# Designing a minibinder against Death-on-curing protein

Target, Death-on-curing protein: MKRISVEQVIKLHDKLVGATGGHTGVRDFKLLESALNNAYATFDGRDLYEALEAKCANICFCMVYNHPFIDGNKRIGLYVMLILLEYNEMKLDFSQDDLVDLGLGIANGTYKQDYIQKWIIDHKV

Starting binder: MPKSIKELTREEIERLGLHNPRAALNPEAFLADADEEDAEIMEVALRVGRKLAKAYDEALARR

Structure prediction before any mutation:
Amino acid sequence: MKRISVEQVIKLHDKLVGATGGHTGVRDFKLLESALNNAYATFDGRDLYEALEAKCANICFCMVYNHPFIDGNKRIGLYVMLILLEYNEMKLDFSQDDLVDLGLGIANGTYKQDYIQKWIIDHKV
Amino acid sequence: MPKSIKELTREEIERLGLHNPRAALNPEAFLADADEEDAEIMEVALRVGRKLAKAYDEALARR
């Protein structure tokens, strides 16, 4: 699959937070690397997250829970997930209410990686 | 418990990063500093940003 680098995520985060509010900056660079790389982890020669949806859901989840940026971890987590899906030519159709529900469930700890993956699947065109 | 966007305050919408990203994703500013390595992903980011802006605008029209 087509991927996004740590440096590209930092650039996107700077633009996103600079325009919508909050402090720019990486809080923990190792946690940022981990959030972006965990999706590609293997065990016994096999991917832990095989499907595109699974990888993108894992990245979103880890970006939020690892808290690698000073601010905007939920914003950048959702944005990177949607960018990777689009970059890999998956078309989604969702309302603002659908996205609000997803963001609230992630923020309060109700929605884990498997629910985020199901959300992506449920909104495929 | 999930809420509809009609039930959320402006602060709640902004806190979730669901504010209209059009200002954050100014195409001229985004592309002005794009090097060759970043060009493809930055164009993808702009497409996603336009989809989010459209969804946000449609939600506001219902208010």

All structures and binding outcomes here are a computer model's predictions about the interface, not measurements.

## Mutant 1

What happens when the starting binder receives Leu16Tyr/Ala24Met/Met42Ile/Leu52Phe?

Result: The mutant is predicted to bind worse, so the start remains the working design. Originally, binder Leu16 rests on target Leu104, Met42 on target Lys11 and Leu12, and Leu52 on target Tyr79, Leu82 and Phe94, while Ala24 grazes target Lys15, Leu16 and Ala19. Larger side chains may crowd these sites, but the mutant cannot be placed reliably, and no single mutation can be blamed.

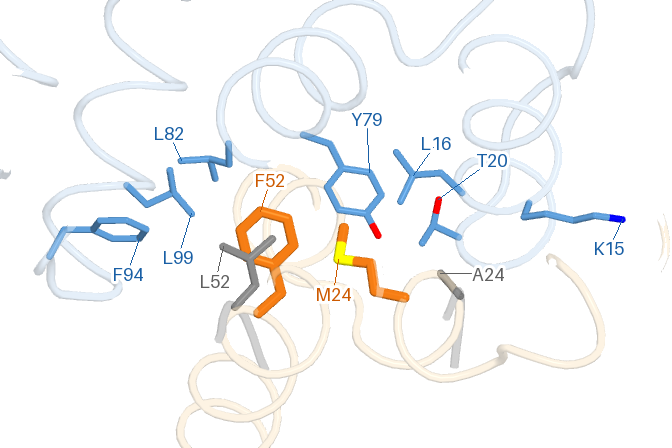
Leu52Phe and Ala24Met, with old side chains gray, new ones orange, and target residues including Lys15, Leu16, Tyr79 and Phe94 blue. Each close-up shows one of several predicted models, with close polar atoms joined by dashes; the text goes by what most predictions agree on, which may be fewer bonds.

## Mutant 2

How does Leu8Trp/Leu18Trp/Phe30Gln/Asp38Tyr fare?

Result: The set is predicted to be damaging and is dropped. In the working design, binder Leu8 and Leu18 meet target Val100, Phe30 covers target Leu12 and Lys15, and Asp38 pairs with target Lys11. The mutant's position is uncertain, so bulky tryptophans, a lost aromatic ring and a lost charge all remain possible causes.

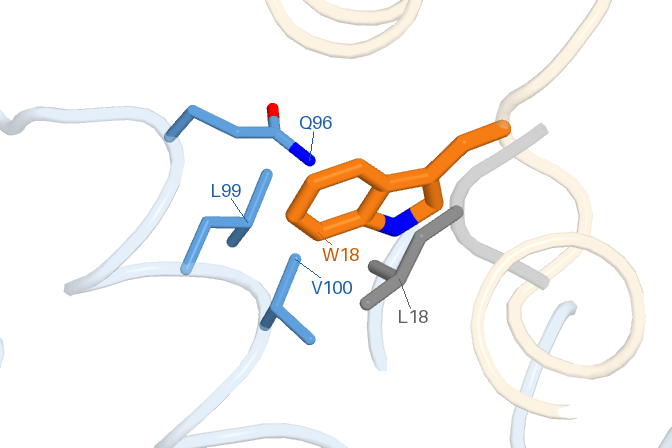
Leu18Trp with target Gln96, Leu99 and Val100.

## Mutant 3

What does the smaller side chain of Leu18Val do?

Result: It is predicted to be tolerated, and the working design stays as it is. Valine still reaches target Leu99 and Val100, and lies against target Gln96 where leucine made a backbone hydrogen bond. A shorter hydrophobic residue apparently serves about equally well.

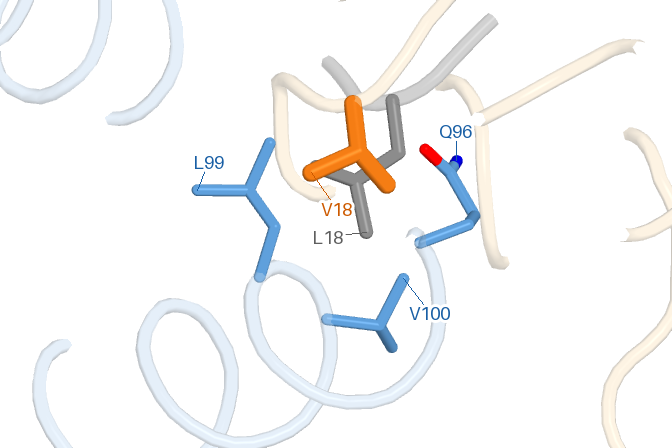
Leu18Val beside target Gln96, Leu99 and Val100.

## Mutant 4

What should we expect from Gly17Gln/Asp38Leu?

Result: Predicted binding is worse, and neither mutation is kept. Binder Gly17 only brushes target Arg75, whereas Asp38 hydrogen-bonds to target Gln8 and forms a salt bridge with Lys11. A leucine side chain can do neither. Both mutants lacking Asp38 lose ground, suggesting that it matters, though neither isolates it or yields a trustworthy model of the complex.

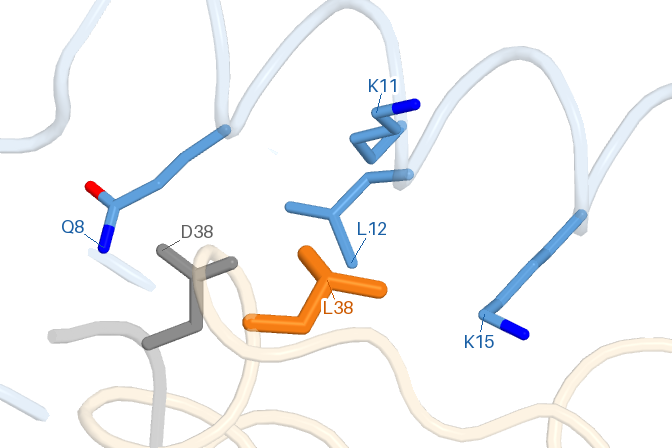
Asp38Leu with target Gln8, Lys11, Leu12 and Lys15.

## Mutant 5

Does Thr9Asp/His19Phe make a difference?

Result: The pair is predicted to be advantageous and enters the working design. Neither original residue touches the target consistently, nor does the new Asp9. Phe19, however, settles against target Leu16 and Thr20, while binder Leu18 loses its backbone hydrogen bond to target Gln96. Burying the nonpolar ring is the likeliest benefit, although the mutations are not tested separately.

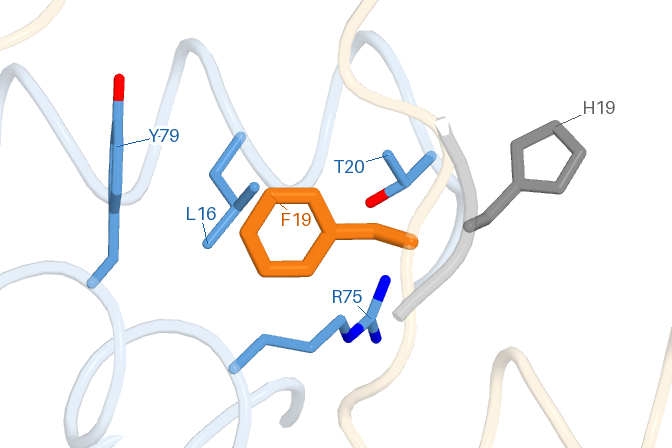
His19Phe among target Leu16, Thr20, Arg75 and Tyr79.

## Mutant 6

What follows from Ala59Pro, late in the binder's third helix?

Result: This mutant is predicted to bind worse, so alanine stays. Ala59 touches target Gln96; proline gives up that contact, and binder Phe19 also leaves target Thr20. Proline lacks the backbone amide hydrogen that a helix uses, so it may distort this end of the binder.

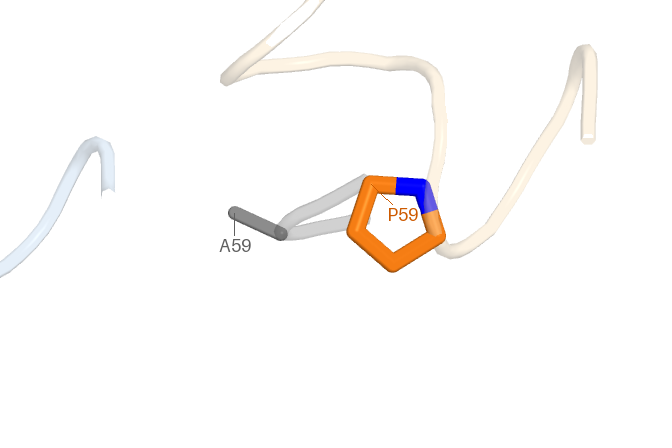
Ala59Pro, with the old binder overlaid on the new pose and no target residue near enough to draw.

## Mutant 7

And Ile5Lys, which puts a charge early in the first helix?

Result: Better binding is predicted, and Lys5 is carried forward. Ile5 only skims target Gln96 and Asp97, and lysine has no stable partner. The gains lie further along the helix: binder Asp9 meets target Lys74, Glu12 forms a salt bridge with target Arg75, and Arg15 hydrogen-bonds to the backbone of target Thr20. The effect seems indirect, perhaps a reseating of the first helix.

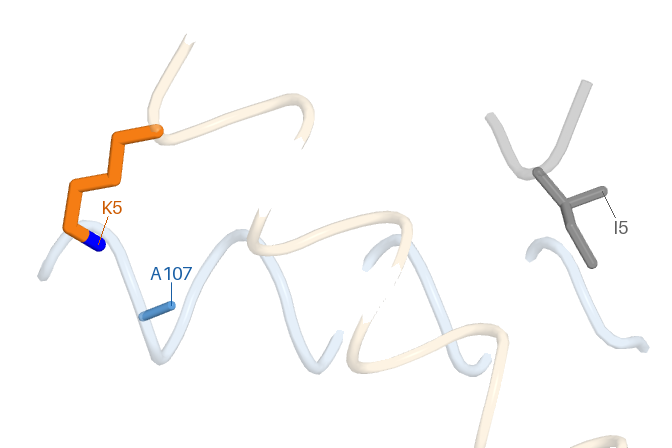
Ile5Lys with target Ala107, the old binder overlaid on the new pose.

## Mutant 8

Gly17Phe/Asn20Gly removes one glycine from the first helix and adds another. What is the net effect?

Result: The exchange is predicted to be advantageous, and both mutations are kept. Where Gly17 has no lasting contact, Phe17 lies on target Gln96 and Leu99. Binder position 20 stays unengaged. Elsewhere, binder Arg22 gains a hydrogen bond to the backbone of target Ala19, while binder Leu16 and Leu52 leave target Arg75 and Tyr79, respectively. The new aromatic packing plausibly outweighs those losses, though Gly20 may contribute.

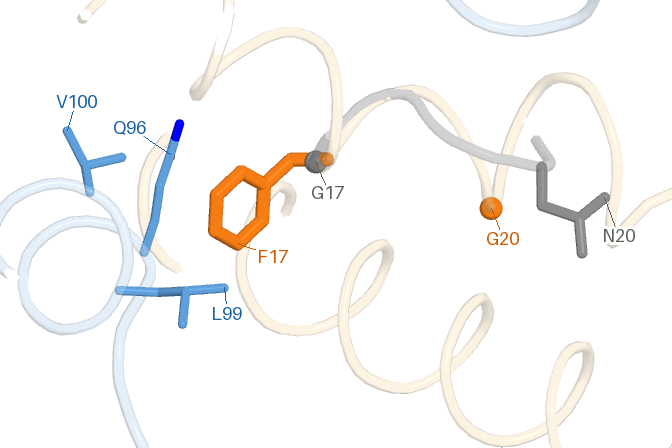
Gly17Phe and Asn20Gly with target Gln96, Leu99 and Val100.

## Mutant 9

How does the interface respond to Phe17Asn/Glu40Trp/Val44Ile/Ala45Leu?

Result: The mutant is predicted to bind far worse and is discarded. Asn17 hydrogen-bonds to target Gln96 but no longer covers Leu99. Trp40 rests on target Gln8 and Tyr87, forfeiting glutamate's salt bridge to target Lys2 and hydrogen bond to Tyr87. Ile44 keeps valine's partners. Leu45 reaches target Leu12, Lys15 and Tyr79, but loses alanine's contact with Ile83 and backbone hydrogen bond to Tyr79. Lost polar pairing, lost packing and crowding could each play a part.

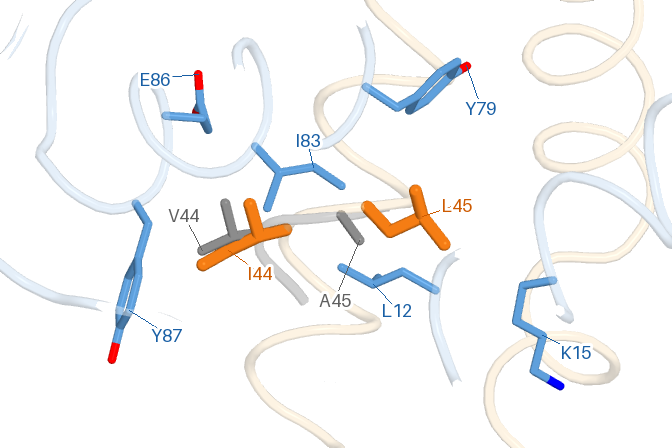
Ala45Leu and Val44Ile with target Leu12, Lys15, Tyr79, Ile83, Glu86 and Tyr87.

## Mutant 10

Where does Lys6Glu/Leu18Ile/Arg22Ile/Gly49Ala lead?

Result: Predicted to bind better, it becomes the working design. Glu6 touches target Leu104 more lightly than lysine, and Ile18, like the leucine it replaces, only grazes target Thr20. Ile22 stays on target Ala19 without arginine's hydrogen bond, and Ala49 newly brushes target Tyr79. Binder Asp35 gains a salt bridge to target Lys11, and Leu52 returns to target Tyr79. Alanine may steady the third helix better than glycine, but the credit cannot be divided.

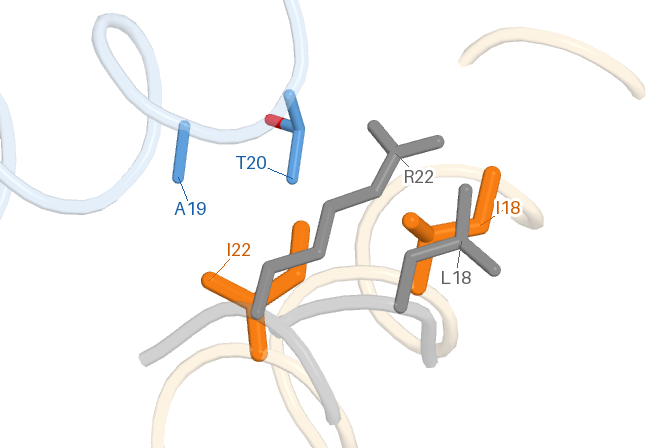
Arg22Ile and Leu18Ile near target Ala19 and Thr20.

## Mutant 11

What about Pro21Val, in the first helix?

Result: Valine is predicted to be advantageous and is retained. Neither residue holds a target contact. Binder Glu6 settles on target Leu104, while Ile22 leaves target Ala19 and Met42 leaves target Lys11. These contacts do not explain the gain; relief of proline's backbone constraint is one possibility.

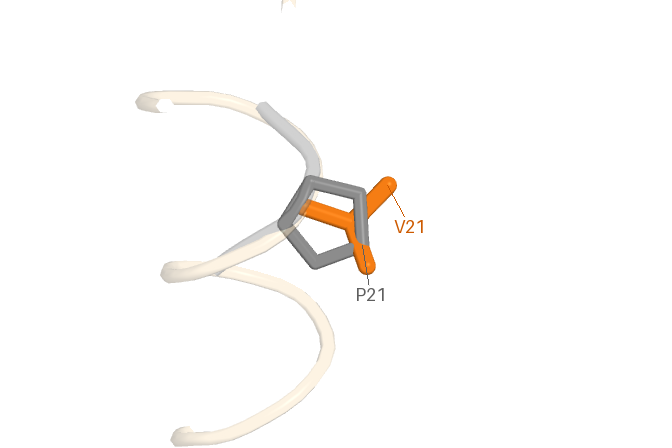
Pro21Val, with no target residue close enough to show.

## Mutant 12

Does shortening an acidic side chain with Glu6Asp matter?

Result: Predicted binding is about the same, so Glu6 stays. Glutamate lies against target Leu104, whereas aspartate just reaches Leu104 and Asn108. This contact seems to contribute little.

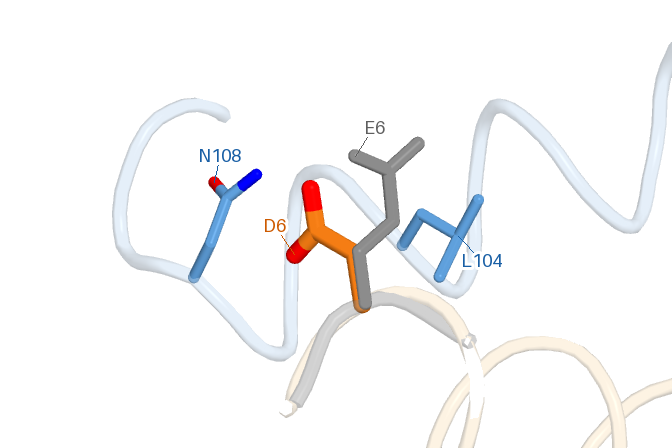
Glu6Asp beside target Leu104 and Asn108.

## Mutant 13

What does reversing a charge with Arg47Asp do?

Result: The reversal is predicted to be tolerated, but is not adopted. Arginine's salt bridge from the third helix to target Glu86 gives way to neighboring negative charges, and binder Met42 regains target Lys11. Repulsion would ordinarily be costly; perhaps water screens these charges.

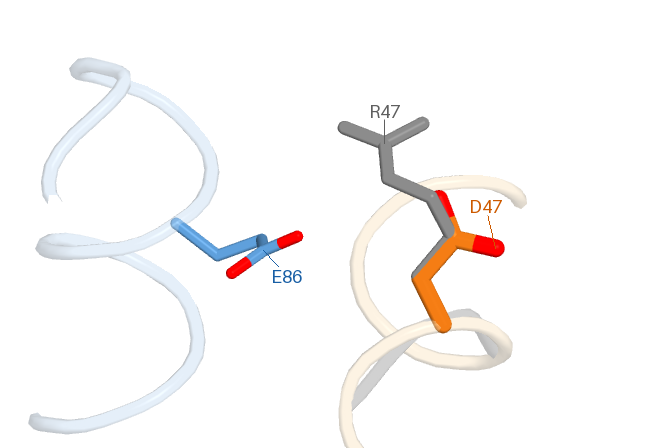
Arg47Asp with target Glu86.

## Mutant 14

How does Leu16Val in the binder compare?

Result: It is predicted to be neutral, and the working design keeps leucine. Binder Leu16 by now sits on target Leu78 and Tyr79, whereas valine only skims target Leu16, Arg75, Tyr79 and Leu99. Binder Glu12 loses a salt bridge to target Lys74, while Ile22 recovers target Ala19, which may partly compensate.

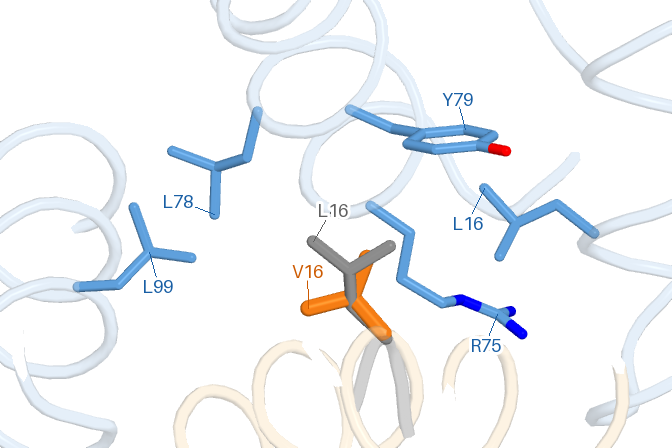
Binder Leu16Val among target Leu16, Arg75, Leu78, Tyr79 and Leu99.

## Mutant 15

What comes of adding nonpolar surface with Glu6Leu/Ile13Phe?

Result: The pair is predicted to be tolerated, with no clear gain, and is not kept. Leu6 meets target Leu104 as glutamate does. Phe13 retains isoleucine's contacts with target Lys74, Gly103 and Leu104, trading Val100 for Leu78 and Ala107. Binder Lys5 gains a hydrogen bond to target Ala107's backbone, but Glu12 loses its salt bridge to target Lys74 and Leu52 leaves target Tyr79. Gains and losses appear to cancel.

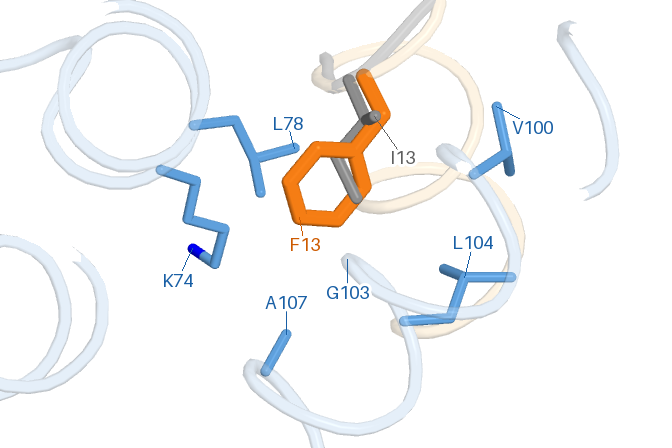
Ile13Phe with target Lys74, Leu78, Val100, Gly103, Leu104 and Ala107.

## Mutant 16

How does an aromatic ring fare in Arg47Tyr?

Result: Predicted binding is essentially unchanged, and Arg47 remains. Tyrosine leans on target Glu86 in place of the salt bridge. With arginine, aspartate and tyrosine performing alike, that bridge looks dispensable.

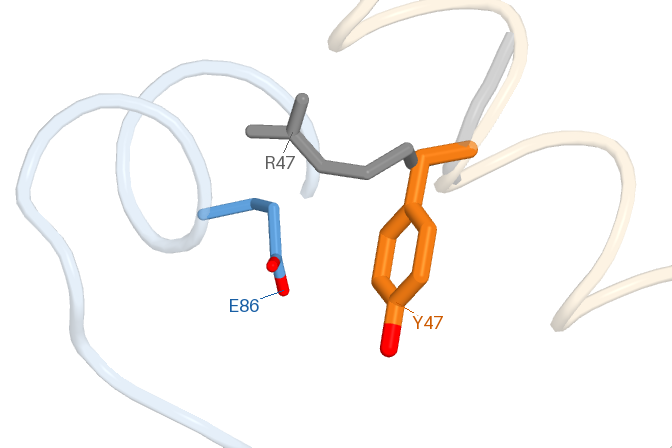
Arg47Tyr with target Glu86.

## What the target wants

The best design carries Ile5Lys/Lys6Glu/Thr9Asp/Gly17Phe/Leu18Ile/His19Phe/Asn20Gly/Pro21Val/Arg22Ile/Gly49Ala. It is predicted to bind far better than the start, with a confidently modelled interface.

Final binder: MPKSKEELDREEIERLFIFGVIAALNPEAFLADADEEDAEIMEVALRVARKLAKAYDEALARR

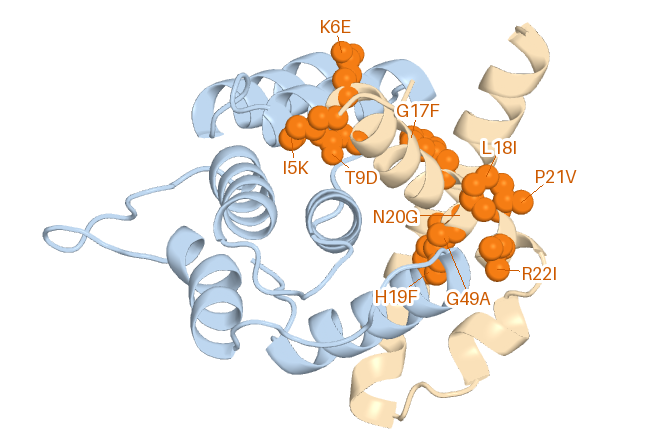
The final complex, with the target pale blue, the binder pale orange, and side chains that differ from the start as orange spheres.

On the binder's first helix, the predictions favor acidic residues at 9 and 12, facing the target's basic Lys74 and Arg75 patch. They also favor designs with phenylalanine at 17, against target Gln96 and Leu99, and at 19, against target Leu16, Thr20 and Tyr79. Binder positions 13 and 16 accept hydrophobic residues of differing size.

On the third helix, the favored designs keep nonpolar Ile41, Val44, Ala45, Val48 and Leu52 over the target surface around Tyr79, Ile83 and Tyr87. Nearby, binder Asp33, Asp35, Asp38 and Glu40 pair with target lysines. Binder positions 6 and 47 are permissive, while Lys5 and Val21 are favored despite having no steady target contact.

The predictions argue against proline at binder position 59. Less certainly, because these mutations come only in groups, they discourage removing the acids at 38 and 40, replacing the rings at 17 and 30 with polar residues, or adding bulk at 8, 18, 45 and 52.